The target is TM_0983, a putative sulfur carrier protein from bacteria. Its site runs along a strand near the start of the chain, through the following loop and onto a neighbouring helix, and the binder is a nanobody. Every structure here, like every rise, fall or standstill in binding, is a computed estimate rather than a measurement.

The target sequence is: MAKYQVTKTLDVRGEVCPVPDVETKRALQNMKPGEILEVWIDYPMSKERIPETVKKLGHEVLEIEEVGPSEWKIYIKVK

The starting nanobody is: QVQLVESGGGLVQPGGSLRLSCAASGFIFHGHVMNWVRQPPGKGLEWVSGISGSRGLRVYADSVEGRFTIIRDNDKKMVYLQMTSLKTEDTAVYYCAKDSHRYVIDKNGDFDHEGQGTQVTVSS

Folding the sequences together gives this model.
């Protein structure tokens, strides 16, 4: 049973600045209010930058989940 | 030029198994999300499964989760769909597809399918 009903899954593990941030912005562009984007990262700076970017764009960070050593999922609700 | 060639379809009884194959060329395969979509008789395209290029993250439609497995082989530029416990509602033409977005598995994506597809028929 999935925790959230995710509309898009973005997997940018193995990527470094600026790819995770740029690709998160791109994924959000065509999403509708209420939809949820799941972002998989393993670049530590993205854990800080993506939430900052998402909030500046007016969206909500629902959760940042650590799923392993240097691996996280960020759940973003589009507003 | 993007080229996606599907194979492995056939006629199978309910409960049976099939493995579909997709040979890809004409783009940077190893970093690109790949999908399986299907077209049931008289209906539009339905997303089935996707796999990321980065770490092979696999995502499935609820209707196939637990029964289908998407697999990629970057060295051979192949995508596979291992299907088990097949049902009559799985009858469709199956297409290997890529989204315009390289890193995103989008259940509602605008899929580029270039091949003829491969017919899967599940019937008693």
């Amino acid at each position: 049973m999935a925790k959230y009903q995710v509309t898009k899954t973005l997997d940018v593990r193995g990527e470094v600045c600026p790819v995770p941030d740029v690709e998160t912005k791109r994924a959000l562009q065509n999403m509708k209010p209420g939809e949820i984007l799941e972002v998989w990262i393993d670049y530590p700076m993205s854990k800080e930058r993506i939430p900052e970017t998402v909030k500046k764009l007016g969206h909500e960070v629902l959760e940042i989940e650590e799923v392993g050593p240097s691996e996280w999922k960020i759940y973003i609700k589009v507003k | 030029q993007v080229q996606l060639v599907e194979s492995g379809g056939g006629l199978v009884q309910p409960g049976g198994s099939l493995r579909l194959s997709c040979a890809a060329s004409g783009f940077i395969f190893h970093g690109h999300v790949m999908n399986w979509v299907r077209q049931p008789p008289g209906k539009g395209l339905e997303w089935v499964s996707g796999i990321s290029g980065s770490r092979g993250l696999r995502v499935y439609a609820d209707s196939v989760e637990g029964r289908f497995t998407i697999i990629r082989d970057n060295d051979k530029k192949m995508v596979y769909l291992q299907m088990t416990s097949l049902k009559t509602e799985d009858t469709a033409v199956y297409y290997c597809a890529k989204d315009s977005h390289r890193y995103v598995i989008d259940k509602n994506g605008d899929f580029d399918h270039e091949g003829q597809g491969t017919q899967v028929t599940v019937s008693s």

Residues are numbered sequentially along each chain, not by an antibody scheme. At the outset, the binder's Tyr103 and Ile105 pair backbone to backbone with the target's Asp11 and Thr9, while binder Ser52, Ser54, Arg55 and Leu57 gather around target Asp11 and Arg13. All edits are in the binder, and each mutant is built from and compared with the parent sequence, meaning the best design so far.

Does Ile105 to Glu help, hurt or make no difference? It is predicted to hurt badly. Ile105 shares a backbone hydrogen bond with target Thr9, and the mutant cannot be placed reliably on the target. Glutamate has the same backbone groups, so the trouble may be its charge or its weaker preference for a strand.

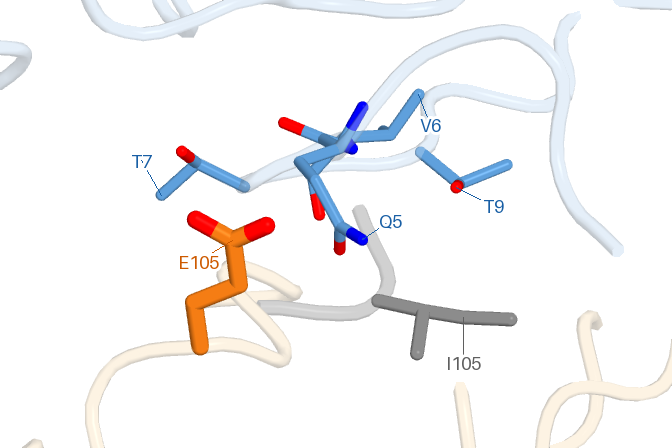
Ile105 to Glu, laid onto the parent's pose, with the old side chain gray, the new one orange and target Gln5, Val6, Thr7 and Thr9 blue. Dashes in these pictures mark polar contacts in a single prediction; some don't hold up in repeat predictions, and the text doesn't count them.

What is the net effect of Ser52 to Asn, Ser54 to Asn, Tyr103 to Lys and Lys107 to Thr? A large loss in predicted binding, with no dependable docking. In the parent sequence, Tyr103 lies against target Leu10, Val12, Glu15, Val19 and Glu23, and the serines hydrogen-bond to target Asp11 and Arg13. Losing the ring is a plausible cause, but the edits cannot be separated.

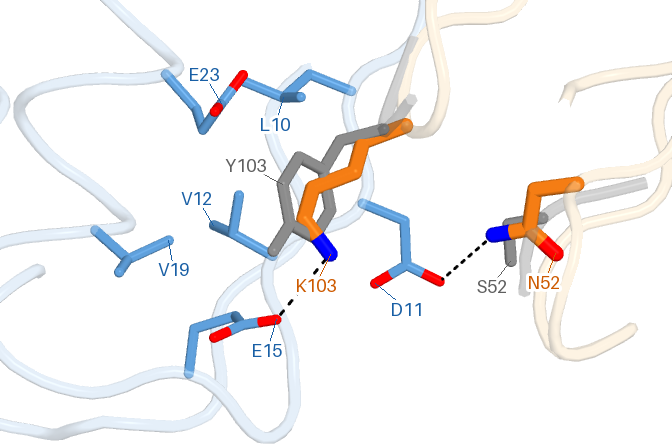
Tyr103 to Lys and Ser52 to Asn, with target Leu10, Asp11, Val12, Glu15, Val19 and Glu23.

Is there any binding penalty from Ser54 to Gly? None is predicted, and no bonus either, so the parent sequence stays. The serine's hydrogen bond to the backbone of target Arg13 disappears, while binder Val59 comes to rest on target Thr9. That bond appears dispensable.

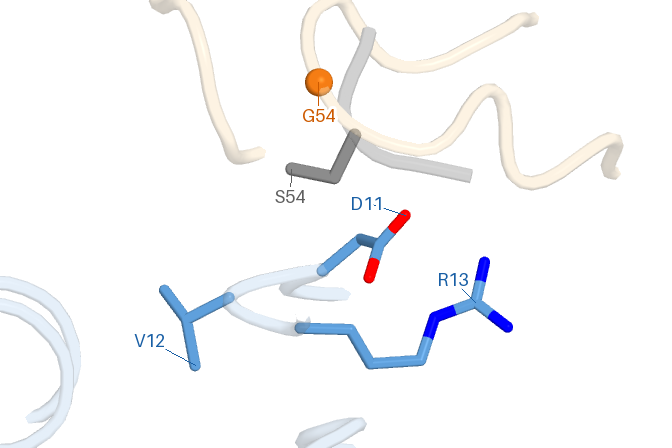
Ser54 to Gly, with target Asp11, Val12 and Arg13.

How does Ser52 to Thr rate: helpful, harmful or neutral? Neutral in the prediction, and it is not kept. Both residues touch and hydrogen-bond to target Asp11, which suggests that the shared hydroxyl does the work and the extra methyl adds little.

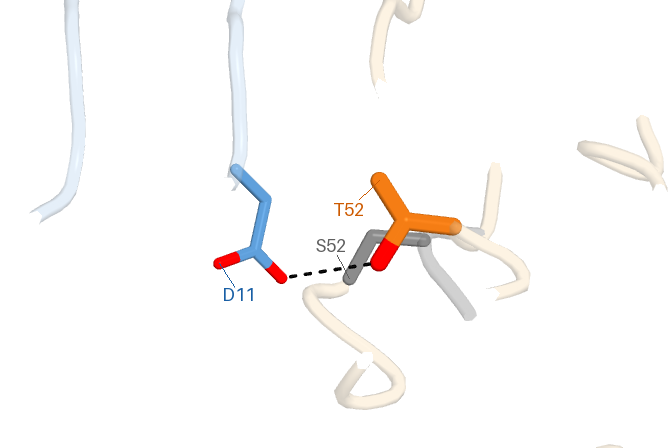
Ser52 to Thr, with target Asp11.

Where does binding end up with Ser54 to His, Arg55 to Gln, His101 to Arg and Ile105 to Leu? At a computed net loss. Gln55 still leans on target Arg13 but lacks arginine's salt bridge to target Asp42, and Arg101 brings positive charge near target Lys8. Leu105 adds packing on target Thr9, yet binder Tyr103 and Val104 both leave target Leu10. Poorer charge matching and lost packing could each contribute.

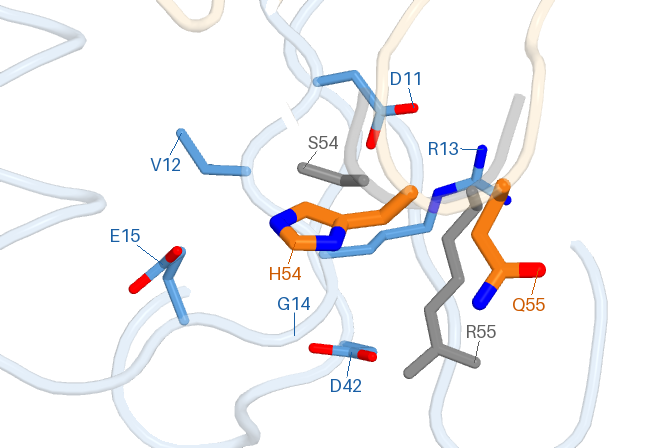
Arg55 to Gln and Ser54 to His, with target Asp11, Arg13, Glu15 and Asp42.

Does Asp106 to Tyr carry a penalty? Yes, modelled binding weakens. Aspartate forms a salt bridge with target Lys8, whereas tyrosine only rests against target Thr7 and Lys8. The broader contact apparently does not replace a negative charge beside that lysine.

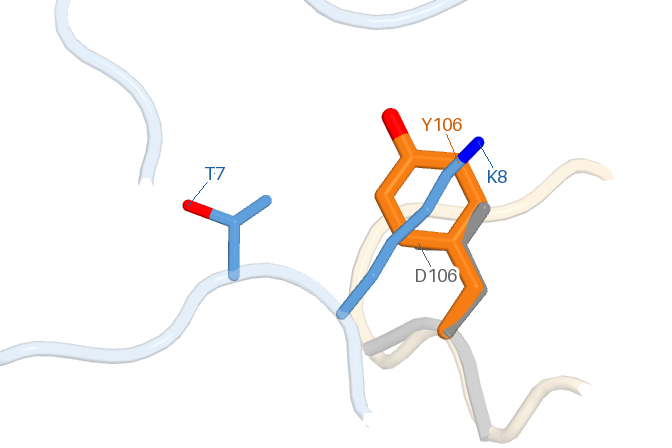
Asp106 to Tyr, with target Thr7 and Lys8.

Is Asn108 to Arg a help, a hindrance or neither? A predicted help, and this mutant becomes the parent sequence. Asparagine only grazes target Thr7. Arginine packs there, hydrogen-bonds to the backbone of target Asn30 and forms a salt bridge with target Glu35, seemingly outweighing the like charges of target Lys8 and Lys32 nearby. Elsewhere, binder His101 gains a hydrogen bond to target Glu23, and binder Lys107 one to the backbone of target Val6.

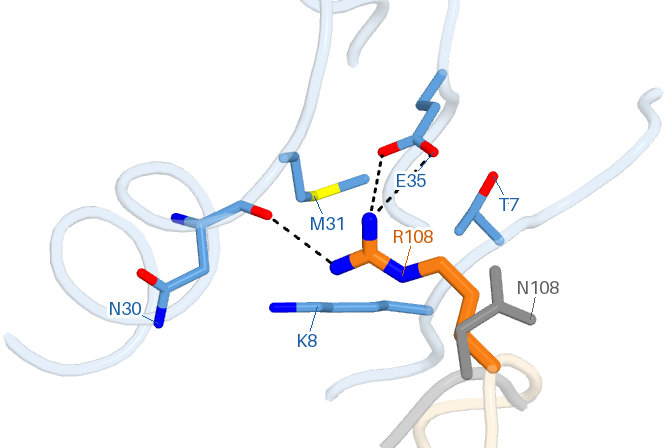
Asn108 to Arg, with target Thr7, Lys8, Asn30 and Glu35.

What do His32 to Tyr, Ser54 to Gly, Ser100 to Ala and His101 to Asn add up to? A net loss in expected binding. His101 hydrogen-bonds to target Glu23 and packs against it and target Arg26, while Asn101 merely brushes both. The other new residues make no lasting contact. Thinner contact with the helix may matter, but no edit is isolated.

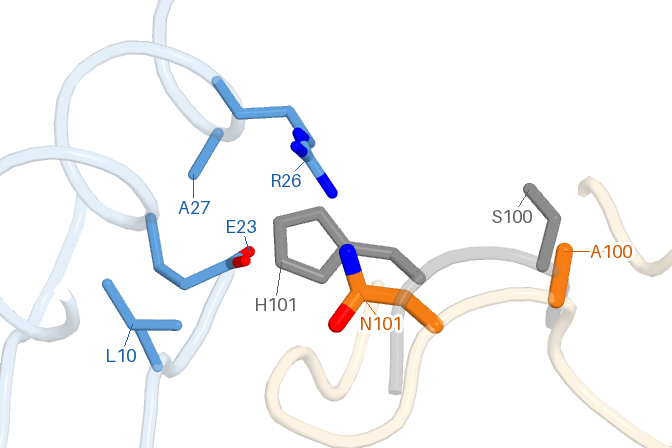
His101 to Asn and Ser100 to Ala, with target Glu23, Arg26 and Ala27.

Is there a cost to Ser52 to Arg, Val104 to Glu, Ile105 to Tyr and Arg108 to Tyr? Yes, a heavy predicted one, and no trustworthy complex emerges. A charge replaces the valine that sits on target Lys8 and Leu10, a long side chain replaces the serine at target Asp11, and the partner for target Glu35 goes. Any of these might be responsible.

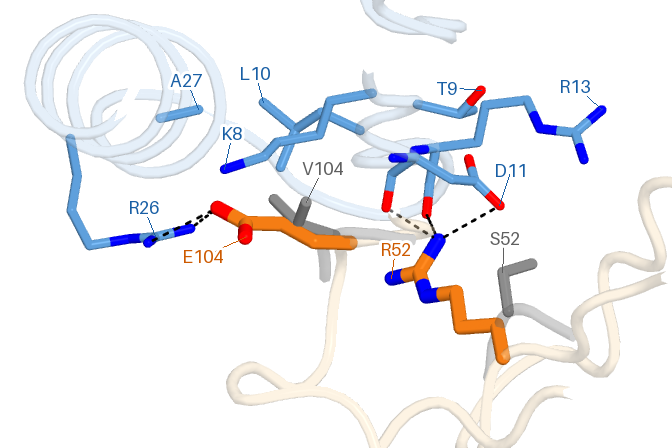
Val104 to Glu and Ser52 to Arg, with target Lys8, Leu10 and Asp11.

Does Val104 to Ile strengthen binding, weaken it or leave it alone? It is predicted to weaken it. Isoleucine keeps valine's contact with target Lys8 but trades target Leu10 for Ala27. Binder His101 also loses its hydrogen bond to target Glu23, and binder Lys107 its bonds to target Val6 and Thr7, as though one added carbon shifts the loop.

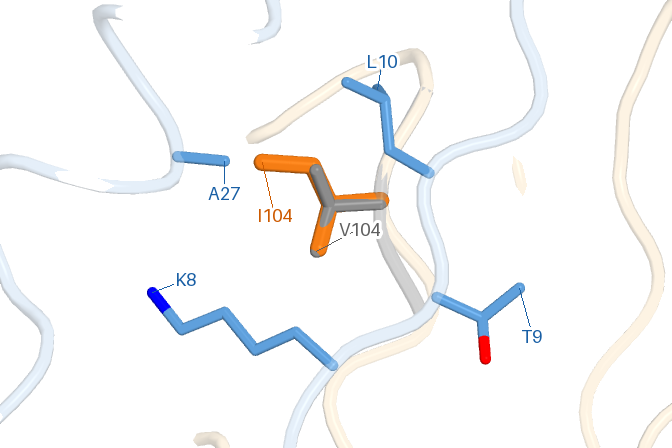
Val104 to Ile, with target Lys8, Leu10 and Ala27.

What is the net result of His30 to Tyr, His101 to Tyr, Lys107 to Arg and Arg108 to Asn? No real change in computed binding, so the parent sequence stands. Asn108 gives up the salt bridge to target Glu35, and binder Val104 leaves target Leu10. Tyr101 trades target Glu23 for packing on target Arg26 and Asn30, Arg107 adds packing on target Val6 and Thr7, and binder Tyr30 has no stable partner. Gains and losses may cancel.

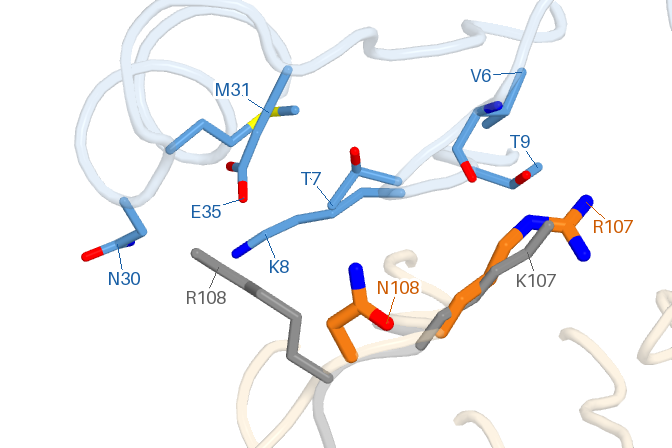
Lys107 to Arg and Arg108 to Asn, with target Val6, Thr7, Asn30 and Glu35.

Any penalty from Ser100 to Ala, Ile105 to Val, Lys107 to Arg and Arg108 to Glu? Yes, predicted binding falls. Val105 keeps the backbone bond to target Thr9, and Arg107 adds a hydrogen bond to that residue. Glu108, however, faces target Glu35 with a like charge. Turning attraction into repulsion is the likeliest explanation, though it is not tested alone.

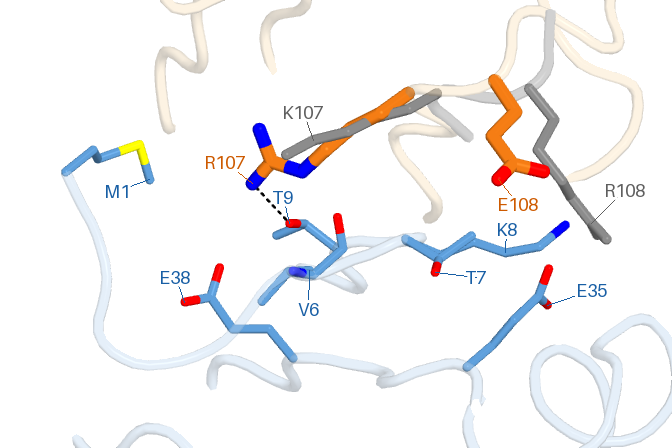
Lys107 to Arg and Arg108 to Glu, with target Val6, Thr7, Thr9 and Glu35.

How should we rate Ser54 to Arg, Ile105 to Asn, Asp106 to His and Lys107 to Thr? As very harmful in the prediction, which finds no settled binding mode. Binder positions 105 to 107 normally follow the target from Val6 to Thr9, largely through hydrogen bonds to its backbone. Rewriting the whole stretch may upset that pairing.

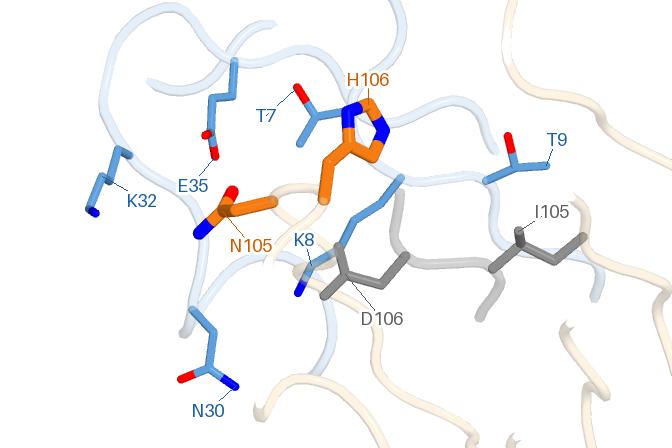
Asp106 to His and Ile105 to Asn, laid onto the parent's pose, with target Thr7, Lys8 and Thr9.

What happens on balance with Ser52 to Tyr, His101 to Arg, Val104 to Tyr and Lys107 to Tyr? Modelled binding drops steeply. Large rings replace the small side chains that meet target Asp11, Lys8 and Leu10, so crowding is a reasonable guess, but the mutant's placement is too uncertain to show it.

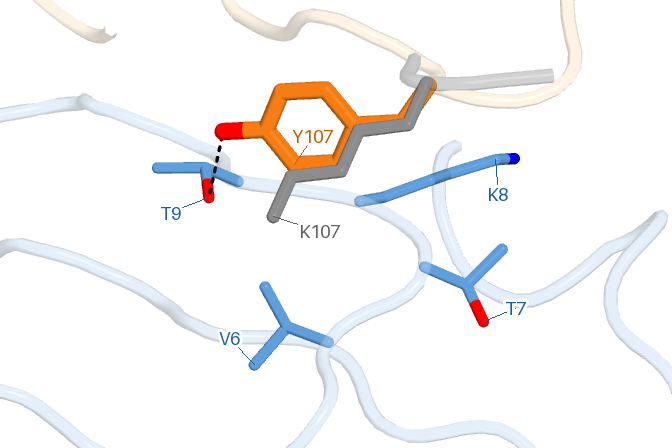
Lys107 to Tyr, with target Val6, Thr7, Lys8 and Thr9.

Does binding pay a price for Arg55 to Gln, Leu57 to Thr, His101 to Leu and Val104 to Trp? Yes, a large computed one, with no convincing fit. The edits remove the charge paired with target Asp42, shorten the side chain on target Trp40, take away the hydrogen-bond partner of target Glu23 and add bulk at target Leu10. Their separate shares are unknown.

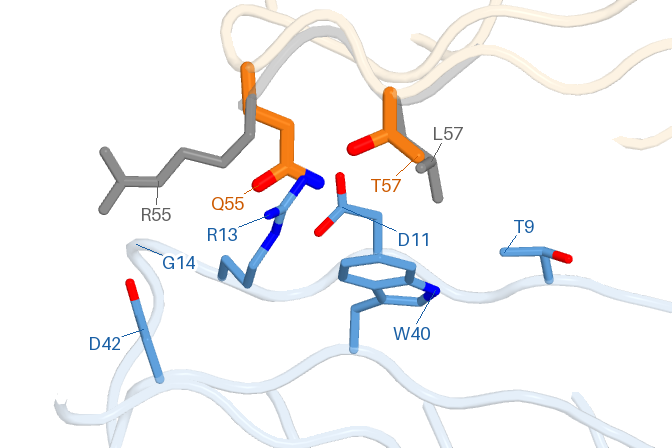
Arg55 to Gln and Leu57 to Thr, laid onto the parent's pose, with target Asp11, Arg13, Trp40 and Asp42.

Are Arg55 to Thr, Leu57 to His, Ile105 to Gln and Lys107 to Leu together helpful, harmful or neutral? Severely harmful, the prediction says, and the nanobody has no clear position. In the parent sequence, the first pair holds target Asp42 and Trp40, and the second binds the target's backbone at Val6, Thr7 and Thr9. Disturbing both regions may leave too little anchorage.

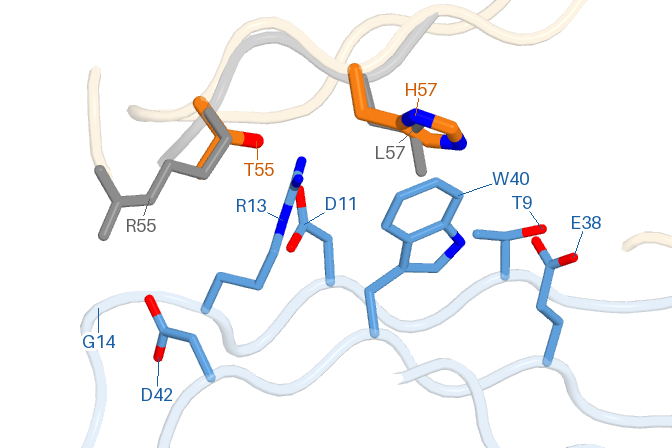
Arg55 to Thr and Leu57 to His, laid onto the parent's pose, with target Asp11, Arg13, Trp40 and Asp42.

What is the net effect of Gly31 to Asn, His101 to Asn, Val104 to Ile and Lys107 to Arg? A gain in predicted binding, and all four enter the parent sequence. Arg107 keeps lysine's hydrogen bonds to target Val6 and Thr7 and adds packing on both, while binder Arg55 and Leu57 gain backbone hydrogen bonds to target Asp11. Asn31 makes no steady contact, Asn101 only skims target Glu23 and Arg26, and Ile104 again trades target Leu10 for Ala27. Since Ile104 alone is unfavorable, and Asn101 and Arg107 each appear in weaker mutants, the benefit can be credited only to the combination.

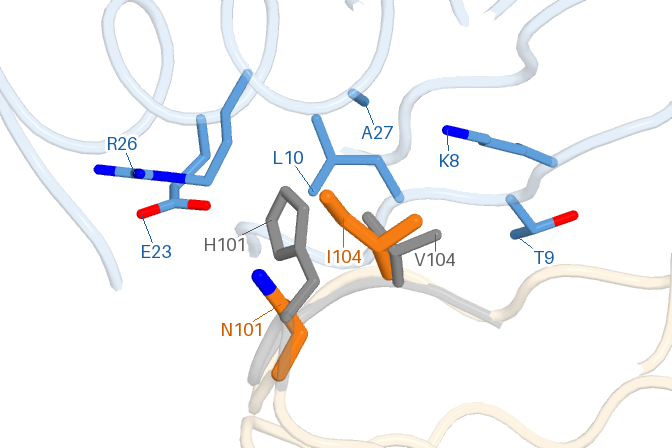
Val104 to Ile and His101 to Asn, with target Lys8, Leu10, Glu23, Arg26 and Ala27.

Is there a penalty for Leu57 to Pro, Ile105 to Trp, Asp106 to Glu and Arg107 to Thr? Yes, a severe one is predicted, without a credible bound arrangement. Leu57 covers target Trp40 and hydrogen-bonds through its backbone to target Asp11. Proline has no amide hydrogen to donate, which may matter, as may the three changes along the target's strand.

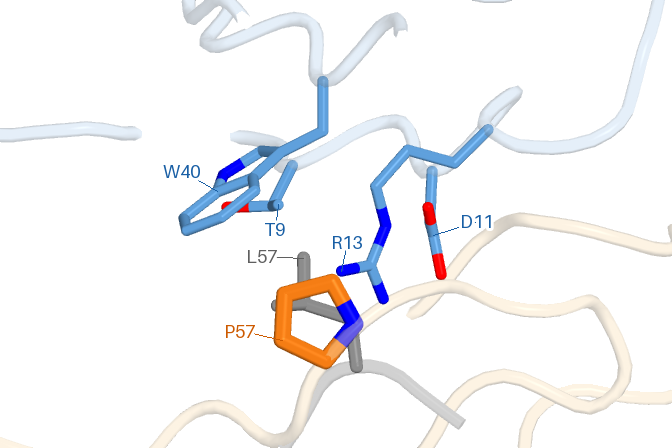
Leu57 to Pro, laid onto the parent's pose, with target Asp11 and Trp40.

Where do Ser54 to Ile, Arg55 to Pro, Asn101 to Thr and Arg108 to Lys leave binding overall? Far lower, by the computed estimate. Ile54 loses serine's hydrogen bonds to target Asp11, and Pro55 loses the backbone bonds to target Asp11 and Arg13 along with the salt bridge to target Asp42. Lys108, though still positive, engages neither target Asn30 nor Glu35, and Thr101 has no steady contact. A new salt bridge from binder Arg102 to target Glu15 apparently cannot compensate.

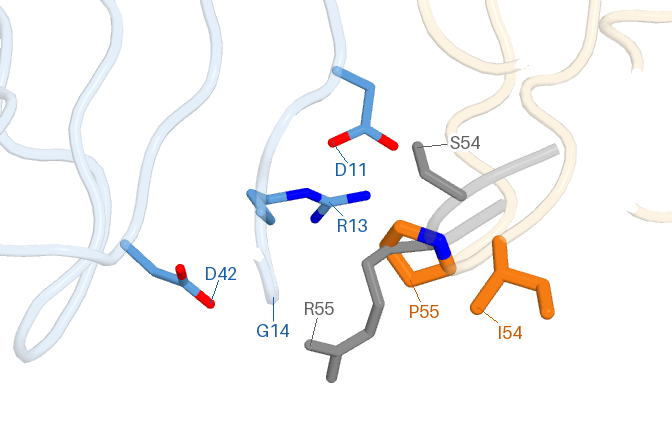
Arg55 to Pro and Ser54 to Ile, with target Asp11, Arg13, Gly14 and Asp42.

The best design overall carries Gly31 to Asn, His101 to Asn, Val104 to Ile, Lys107 to Arg and Asn108 to Arg. It is predicted to bind far better than the start, and its interface is modelled with confidence.

Its sequence is: QVQLVESGGGLVQPGGSLRLSCAASGFIFHNHVMNWVRQPPGKGLEWVSGISGSRGLRVYADSVEGRFTIIRDNDKKMVYLQMTSLKTEDTAVYYCAKDSNRYIIDRRGDFDHEGQGTQVTVSS

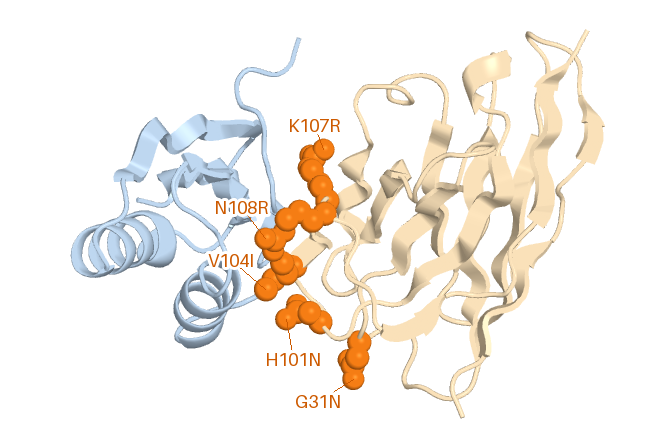
The final complex, with the target pale blue, the binder pale orange and the side chains that differ from the start as orange spheres.

What, then, does this target want from a binder? The predictions favor an extended loop whose backbone, at binder positions 103, 105 and 107, pairs with target Asp11, Thr9 and Thr7. Along it they favor keeping Tyr103 against the patch around target Leu10, Val12 and Val19, isoleucine at 105, and aspartate at 106 beside target Lys8. Binder position 104 suits valine or isoleucine, depending on the accompanying edits, and 107 suits a long basic side chain. The clearest single predicted gain is arginine at 108, which reaches target Asn30 and Glu35.

Around target Asp11, the favored binder has a small hydroxyl side chain at 52, arginine at 55 to pair with target Asp42, and leucine at 57 against target Trp40. The predictions argue directly against glutamate at binder position 105 and tyrosine at 106. Less certainly, because those edits come in groups, they also discourage a negative charge at 108, large or charged side chains at 52 and 104, and proline at 55 or 57.